Engineer: What stands out on this face of the target, *Trichuris* gluconokinase, is a phenylalanine in an exposed loop, with a proline close by in the sequence. Here are the sequences we start from.

Target: MALPAGAVDVSHAISGKGLTLILMGVSGSGKSTIGRALSLKLGIPFLDGDDYHSAFNKAKMCRGEPLSDEERAQWLSIMSRLAQQFHVKQQTVIIGCSALKQQYRQRLVGRREQTTWIFYLHVPLEMAQARLSSRTGHFFKPWLLKSQYEILECPSPNEFHTVTVDASQPITAVVNEICTFLKSLNTTAGEIE

Starting binder: NLEEIEEFLKRMYRENRKARRVAKKAMRALKRYKRTGDPAIRRRANFLIQRIKVIVLKARAAQ

A model of the two together, with the target as the first chain:
Amino acid sequence: MALPAGAVDVSHAISGKGLTLILMGVSGSGKSTIGRALSLKLGIPFLDGDDYHSAFNKAKMCRGEPLSDEERAQWLSIMSRLAQQFHVKQQTVIIGCSALKQQYRQRLVGRREQTTWIFYLHVPLEMAQARLSSRTGHFFKPWLLKSQYEILECPSPNEFHTVTVDASQPITAVVNEICTFLKSLNTTAGEIE
Amino acid sequence: NLEEIEEFLKRMYRENRKARRVAKKAMRALKRYKRTGDPAIRRRANFLIQRIKVIVLKARAAQ
């Protein structure tokens, strides 16, 4: 009952505008779960960045080895190209991508600065770790999570297309917070209470 | 961190005509939060900060 009201308004407000909606965060922050929930609620496709890693990258991560910047650059180029394909068709898309460094976020945004929003899914390390240990997978190793927090460059206030979201909340609350922000894109400054 | 956010808000208040009113509200909310510790006030400040970002990006798109 919580979100049928307003979900149609948000979907109509953004679906034909060619927006790129990026869910960013560490493994265990909920990128895939939240991305699928938003996709279902809004009728917008979700692309999970983890599905676009090369076989080489997947093997390296399964061994517990972090990817280099160059290896990530190839993957980020694929994700940015996908985002561009949706954008030129005026189709809004949700993309899950860790995007832990500012330079990675810049690559994903490219020239689409006015039509891209990055939702940083903030969770404490302990919560991400607990979520990952309850989810088995050959792809991820716990020590990779620690390395992700070590390289994480949290968005600064000056990254204007980023929105920090408290992803320690239940999934429905996180989805609602994101939808509330998206609805606000159609309001003017003078309408803020 | 909080100091970085306060400097951002001061800059928005000083330099951005369209964001000025919202930046003032956000600075007031942060002052109240520092005094009270009320998490609801912190959430309101965060909402206002996000509204400033939308204002800035819309202004850049209108160029």
């Amino acid at each position: 009952m919580a979100l049928p009201a307003g979900a149609v308004d948000v979907s109509h407000a953004i679906s034909g505008k060619g927006l790129t909606l990026i869910l960013m965060g560490v493994s265990g922050s909920g990128k895939s779960t939240i991305g699928r929930a938003l996709s279902l609620k809004l009728g917008i496709p979700f692309l999970d960045g983890d599905d676009y890693h090369s076989a080489f990258n997947k093997a390296k991560m399964c061994r517990g080895e972090p990817l280099s910047d160059e290896e990530r650059a190839q993957w980020l180029s694929i994700m940015s190209r996908l985002a561009q394909q949706f954008h030129v068709k005026q189709q809004t898309v949700i993309i899950g991508c860790s995007a832990l460094k500012q330079q990675y976020r810049q690559r994903l945004v490219g020239r689409r600065e006015q039509t891209t929003w990055i939702f940083y899914l903030h969770v404490p390390l302990e919560m991400a770790q607990a979520r990952l240990s309850s989810r088995t997978g050959h792809f991820f190793k716990p020590w990779l999570l620690k390395s992700q927090y070590e390289i994480l460059e949290c968005p600064s206030p000056n990254e204007f297309h980023t929105v920090t979201v408290d992803a320690s909340q239940p999934i429905t609350a996180v989805v609602n917070e994101i939808c509330t922000f998206l609805k606000s894109l159609n309001t003017t400054a003078g309408e803020i209470e | 961190n909080l100091e970085e956010i306060e400097e951002f808000l001061k800059r928005m208040y000083r330099e951005n005509r369209k964001a000025r009113r919202v930046a003032k509200k956000a600075m007031r909310a942060l002052k109240r939060y520092k005094r009270t510790g009320d998490p609801a006030i912190r959430r309101r400040a965060n909402f206002l900060i996000q509204r400033i970002k939308v204002i800035v990006l819309k202004a850049r798109a209108a160029q």

How does the starting binder meet that phenylalanine?

Analyst: The target's Phe160 is covered from two sides: by Phe8 on the binder's helix 1, and by Lys53, Val56, Leu57 and Arg60 on helix 3. Farther along helix 3, Val54 reaches the target's Trp117, Phe181 and Leu185. All of this, effects included, comes from a structure prediction model; none of it is measured, and real binding may differ.

Engineer: First step: Phe8→Thr + Lys25→Asp + Arg60→Trp + Ala61→Glu. What happens?

Analyst: The calculation strongly disfavors it, so the parent stays. Phe8 lies against the target's Pro157 and Phe160, Arg60 also covers Phe160, Ala61 meets Gln114, and Lys25 only grazes Ile192 and Glu193. With the swaps, the model no longer places the complex reliably, so no new contacts can be read. Threonine is smaller and more polar than phenylalanine, which may hurt, but the swaps came together and the blame can't be assigned.

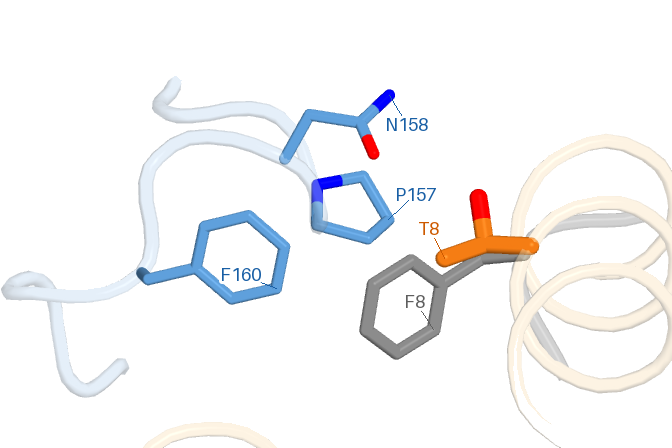
Close-up of Phe8→Thr laid onto the parent's pose, with the old side chain gray, the new one orange and the target's Pro157, Asn158 and Phe160 blue. Each close-up shows one of several predicted models, with close polar atoms joined by dashes; the discussion ignores those that don't recur across predictions.

Engineer: Next, helix 2: Arg21→Thr?

Analyst: The predicted effect is neutral, and the parent is unchanged. Neither side chain has a steady contact with the target, which probably explains why losing a charge here matters so little.

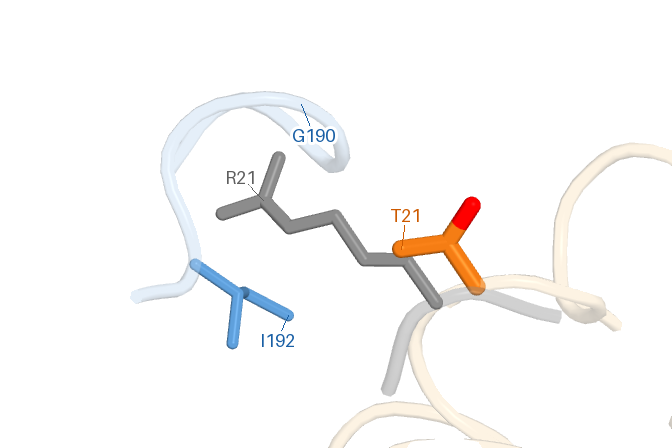
Close-up of Arg21→Thr, with the target's Gly190 and Ile192.

Engineer: Now a helix 3 set: Gln50→Glu + Arg51→Lys + Val54→Ile + Val56→Ser?

Analyst: Binding is predicted to be about as likely as before, so the parent stays. Glu50 still touches the target's Val163 and Phe181, Ile54 keeps Trp117, Phe181 and Leu185, and Ser56 stays on Phe160. Arg51 had hydrogen bonds to Ser184, side chain and backbone; Lys51 loses them and only brushes Thr187 and Glu191. Small gains elsewhere, such as Phe8 reaching Asn158, may offset that loss.

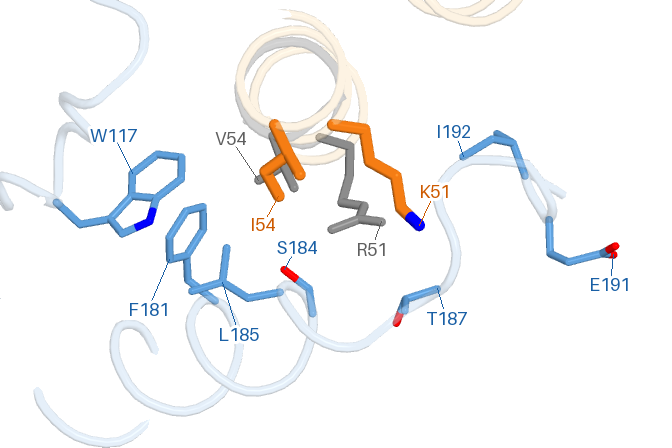
Close-up of Val54→Ile and Arg51→Lys, with the target's Trp117, Phe181, Ser184, Leu185, Thr187, Glu191 and Ile192.

Engineer: Leu57→Pro, also on helix 3?

Analyst: This swap is predicted to impair binding severely; the parent holds. Leu57 sits among the target's Trp117, Phe160 and His161, and with proline the model loses any dependable placement. Proline fits poorly inside a helix, so the damage probably reaches beyond one side chain.

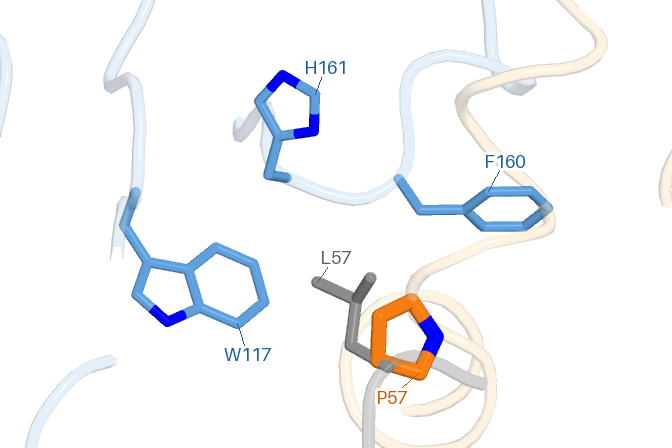
Close-up of Leu57→Pro laid onto the parent's pose, with the target's Trp117, Phe160 and His161.

Engineer: Back on helix 1, Glu4→Trp?

Analyst: No real change is expected in affinity, and the parent stays. Glu4 rests on the target's Pro157; Trp4 does too, and adds Ser156. The larger aromatic surface finds only a little more to cover, which may be why it earns nothing clear.

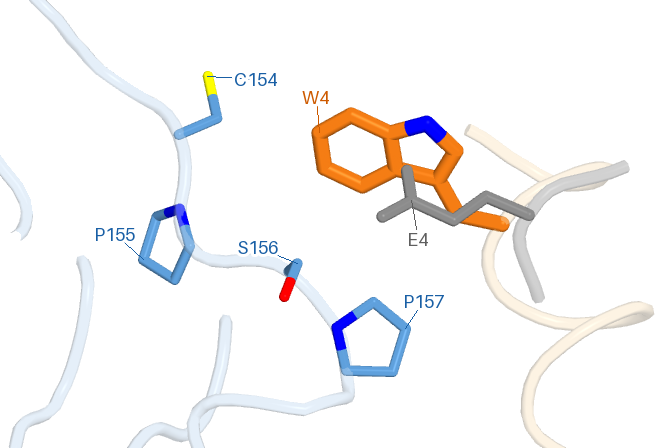
Close-up of Glu4→Trp, with the target's Cys154, Pro155, Ser156 and Pro157.

Engineer: Position 57 again, this time Leu57→Met?

Analyst: The calculation favors it, and Met57 joins the parent. Methionine keeps leucine's contacts with the target's Trp117, Phe160 and His161 and adds Gln114. Lys53 also gains a hydrogen bond to the backbone of Pro157. A longer, still greasy side chain seems to suit this spot.

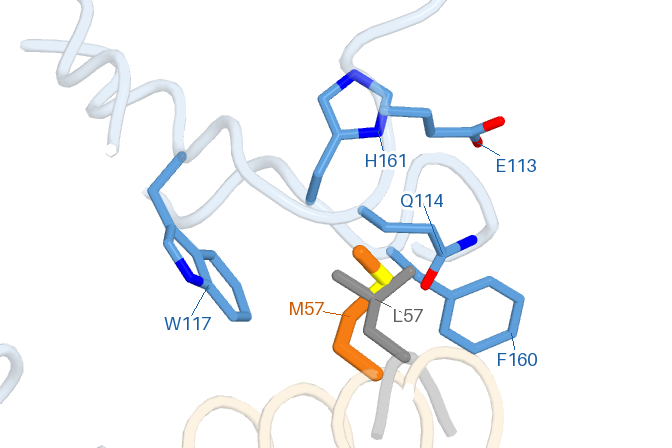
Close-up of Leu57→Met, with the target's Glu113, Gln114, Trp117, Phe160 and His161.

Engineer: With Met57 in place, Arg51→Leu?

Analyst: This one is less likely to bind, by the model, so the parent keeps Arg51. In this parent the arginine lies on the target's Ile192 and hydrogen-bonds to its backbone. Leu51 keeps the greasy contact but has no polar group to replace the bond, and Lys53 loses its bond to Pro157. Those losses plausibly explain the drop.

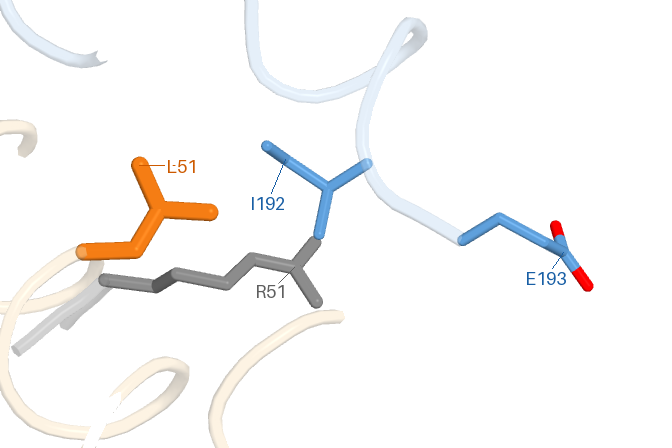
Close-up of Arg51→Leu, with the target's Ile192 and Glu193.

Engineer: Lys25→Tyr + Lys53→Leu + Val54→Ile + Lys58→Phe?

Analyst: The predicted effect is strongly negative, and the parent stands. It had Lys25 in a salt bridge with the target's Glu193, Lys53 bonded to the backbone of Pro157, Glu159 and Thr162, and Lys58 bonded to the backbone of Leu185 and Thr187. The replacements for all three lysines lack that charge, a likely cost, though the set can't be separated and gives no trustworthy pose.

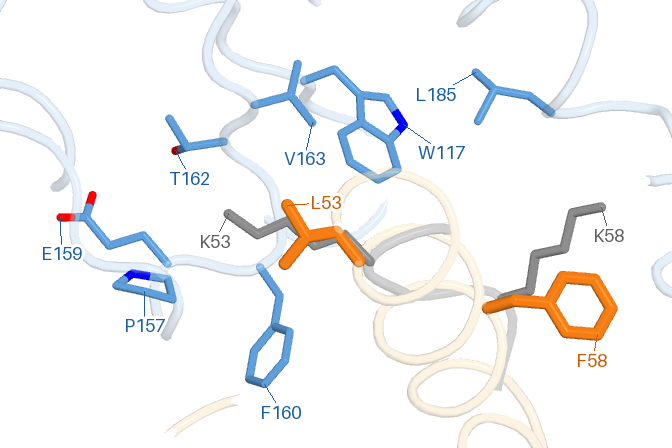
Close-up of Lys53→Leu and Lys58→Phe laid onto the parent's pose, with the target's Trp117, Pro157, Glu159, Phe160, Thr162, Val163 and Leu185.

Engineer: Phe8→Ile + Gln50→Glu + Lys53→Pro + Lys58→Met?

Analyst: A large loss of affinity is expected, and the parent is kept. Again both lysines lose their charge, and Pro53 puts a helix-breaking residue mid-helix, which may be the heaviest burden. Ile8 also gives up the aromatic ring that lay on the target's Pro157 and Phe160. The model can't settle the complex, so the shares stay unknown.

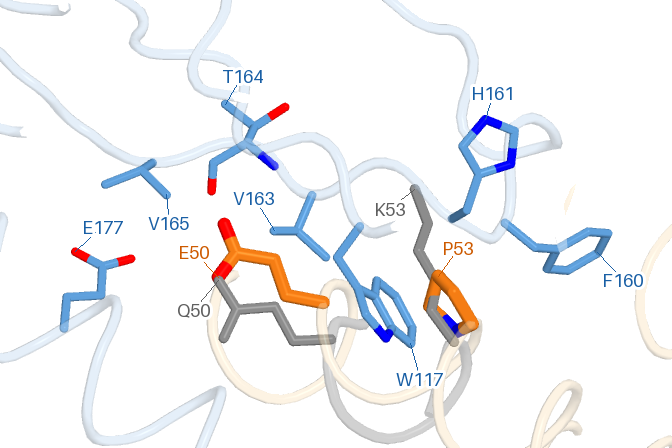
Close-up of Lys53→Pro and Gln50→Glu laid onto the parent's pose, with the target's Trp117, Phe160, His161, Val163, Thr164, Val165 and Glu177.

Engineer: Gln50→Arg + Arg51→His + Lys53→His + Met57→Ile?

Analyst: Far less likely to bind, by the model; the parent remains. These swaps disturb four contact positions at once, from the target's Val163 and Phe181 round to Trp117 and Phe160. Histidine is shorter than lysine or arginine and may not reach the same partners, but without a reliable pose that is only a guess.

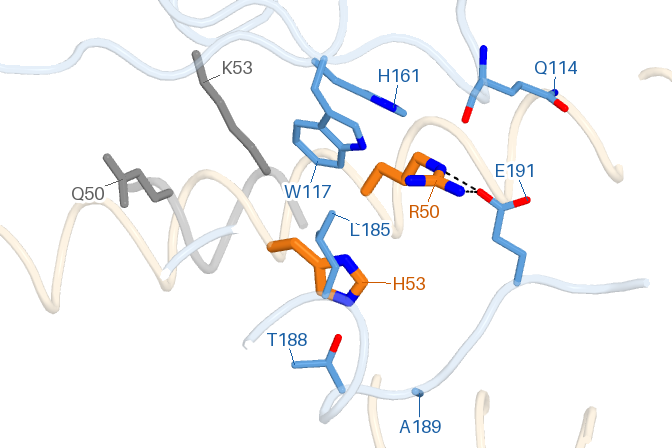
Close-up of Lys53→His and Gln50→Arg, with the target's Gln114, Trp117, His161, Leu185, Thr188, Ala189 and Glu191.

Engineer: Arg11→Gln, on helix 1?

Analyst: Almost nothing changes in the prediction, and the parent keeps Arg11. The arginine hydrogen-bonds to the target's Asn158, while Gln11 merely grazes it. That bond therefore seems to contribute little.

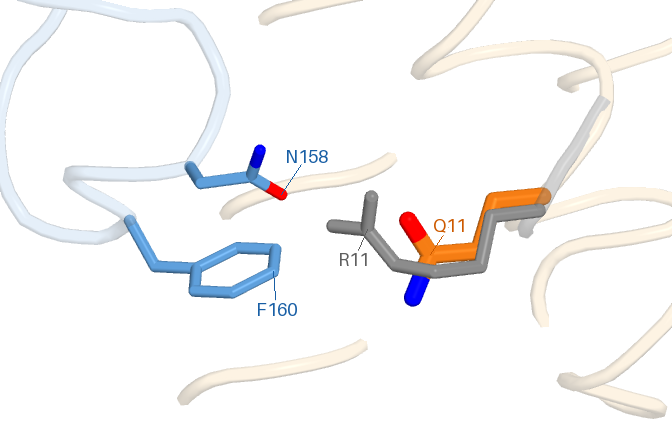
Close-up of Arg11→Gln, with the target's Asn158 and Phe160.

Engineer: Phe8→Ala, alone?

Analyst: It is predicted to impair binding severely, and the parent keeps Phe8. Here nothing else changes, so the loss belongs to this position. Alanine is probably too small to cover the target's Pro157 and Phe160, and the model no longer finds a firm pose.

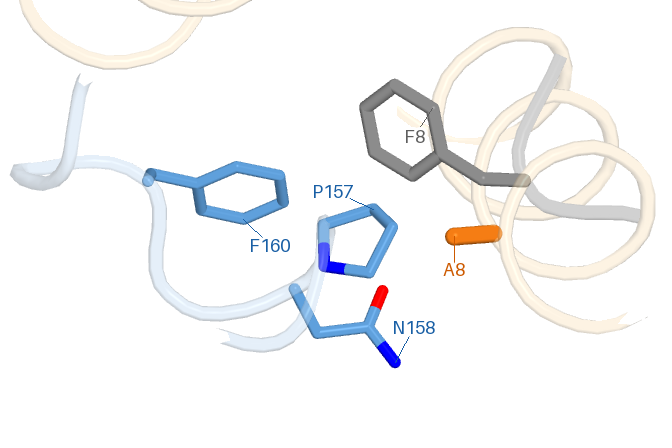
Close-up of Phe8→Ala, with the target's Pro157, Asn158 and Phe160.

Engineer: Val54→Tyr, also alone?

Analyst: The calculation disfavors it heavily, so Val54 stays in the parent. Valine sits against the target's Phe181 and Leu185. Tyrosine is much bulkier and carries a hydroxyl, and probably doesn't fit there; the pose is lost.

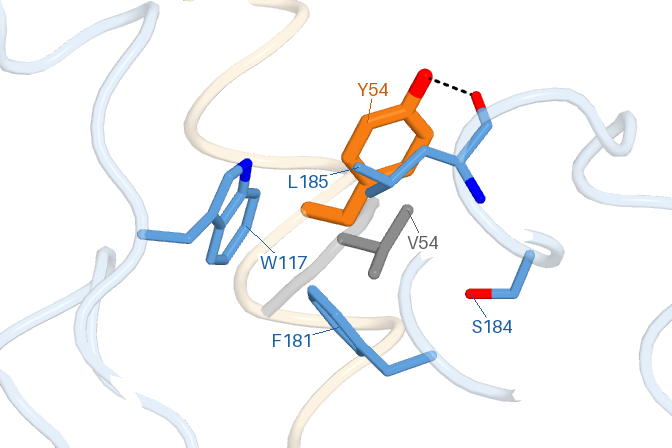
Close-up of Val54→Tyr, with the target's Trp117, Phe181, Ser184 and Leu185.

Engineer: Val22→Arg + Pro39→Met + Phe47→Met + Gln50→Gly?

Analyst: Binding is predicted to improve greatly, and all four swaps enter the parent. Met39 now touches the target's Asp166, and Met47 covers Glu177 and Phe181, where Pro39 and Phe47 had no steady contact. The unchanged Arg43 gains a salt bridge with Asp166 and a hydrogen bond to Gln169. Gly50 barely touches Val163 and Phe181, and Arg22 touches nothing steadily. The new contacts at the start of helix 3 are the likely source, but no single swap can claim the gain.

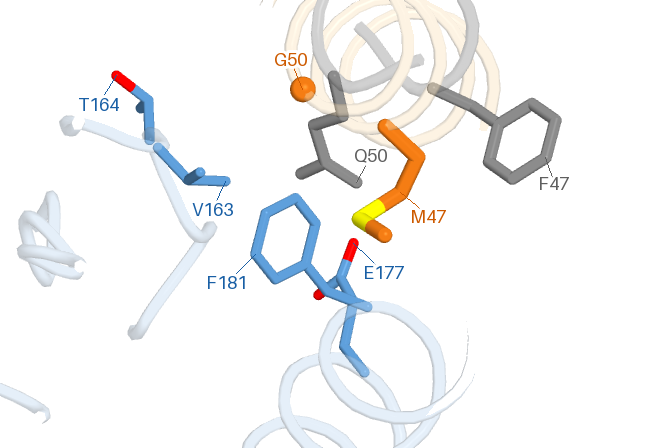
Close-up of Gln50→Gly and Phe47→Met, with the target's Val163, Thr164, Glu177 and Phe181.

Engineer: On that new parent, Arg11→Lys + Arg21→Gln + Arg43→Phe + Arg51→Glu?

Analyst: The predicted effect is negative, and large; the parent stays. Phe43 can't keep the salt bridge with the target's Asp166 or the bond to Gln169, and rests on Glu177 instead. Lys11 loses Asn158, while Glu51 still meets Ser184. Losing the charge at position 43 is a plausible main cause, though not an isolated one.

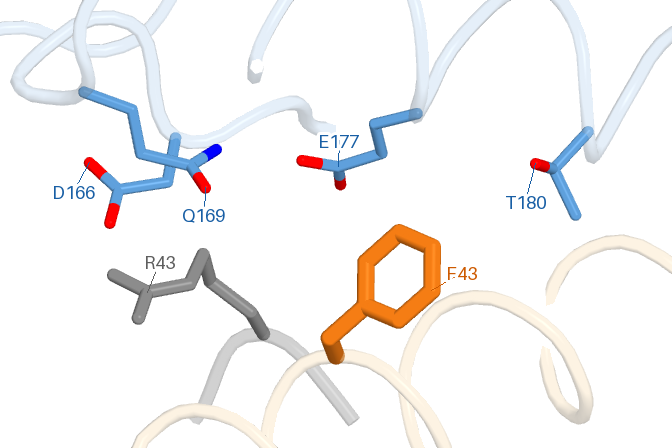
Close-up of Arg43→Phe, with the target's Asp166, Gln169, Glu177 and Thr180.

Engineer: Asn46→Met + Arg51→His + Lys58→Arg + Ala61→Ile?

Analyst: Affinity is expected to fall sharply, so the parent is retained. Met46 only skims the target's Thr164, which Asn46 had covered, and His51 moves from Ser184 to Ile192. Yet Arg58 keeps its bond to the backbone of Thr187 and adds Leu185, and Ile61 sits more firmly on Gln114. These contacts don't explain so large a drop.

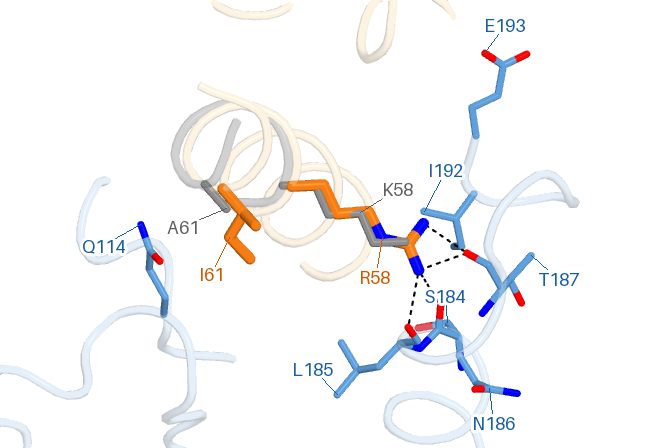
Close-up of Lys58→Arg and Ala61→Ile, with the target's Gln114, Ser184, Leu185, Asn186, Thr187, Ile192 and Glu193.

Engineer: So which design comes out on top?

Analyst: The current parent, which the calculation favors by far over the start. It carries Val22→Arg, Pro39→Met, Phe47→Met, Gln50→Gly and Leu57→Met.

Best design: NLEEIEEFLKRMYRENRKARRRAKKAMRALKRYKRTGDMAIRRRANMLIGRIKVIVMKARAAQ

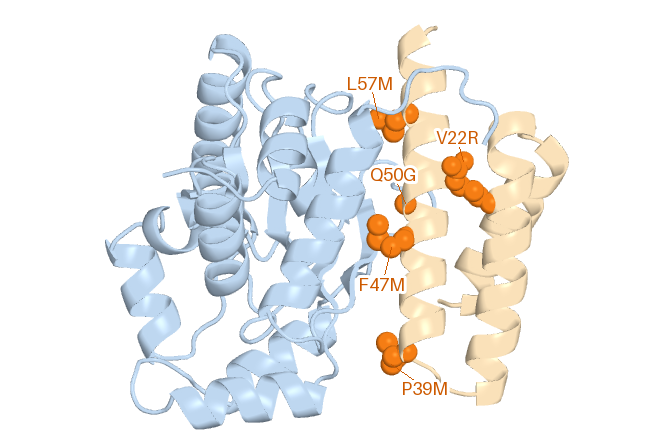
The whole complex, target pale blue and binder pale orange, with the side chains that differ from the start as orange spheres.

Engineer: What does this target want from a binder, then?

Analyst: The predictions favor an aromatic side chain at position 8 to cover the target's Pro157 and Phe160; alanine alone undoes the design. Position 57 wants a flexible, greasy residue, methionine over leucine, and never proline. Position 54 wants a compact aliphatic one against Phe181 and Leu185: tyrosine fails, while isoleucine is tolerated in one set.

Lysine looks best kept at 53 and 58, where it bonds to the target's backbone, though every swap there came in a group. Arginine at 43 appears valuable opposite Asp166, and methionines at 39 and 47 seem to help, with the same caution. At 51, arginine is preferred to leucine, while lysine passes within a neutral set. Positions 4, 11 and 21 each accept a single swap with little change, so effort is better spent on helix 3 and Phe8.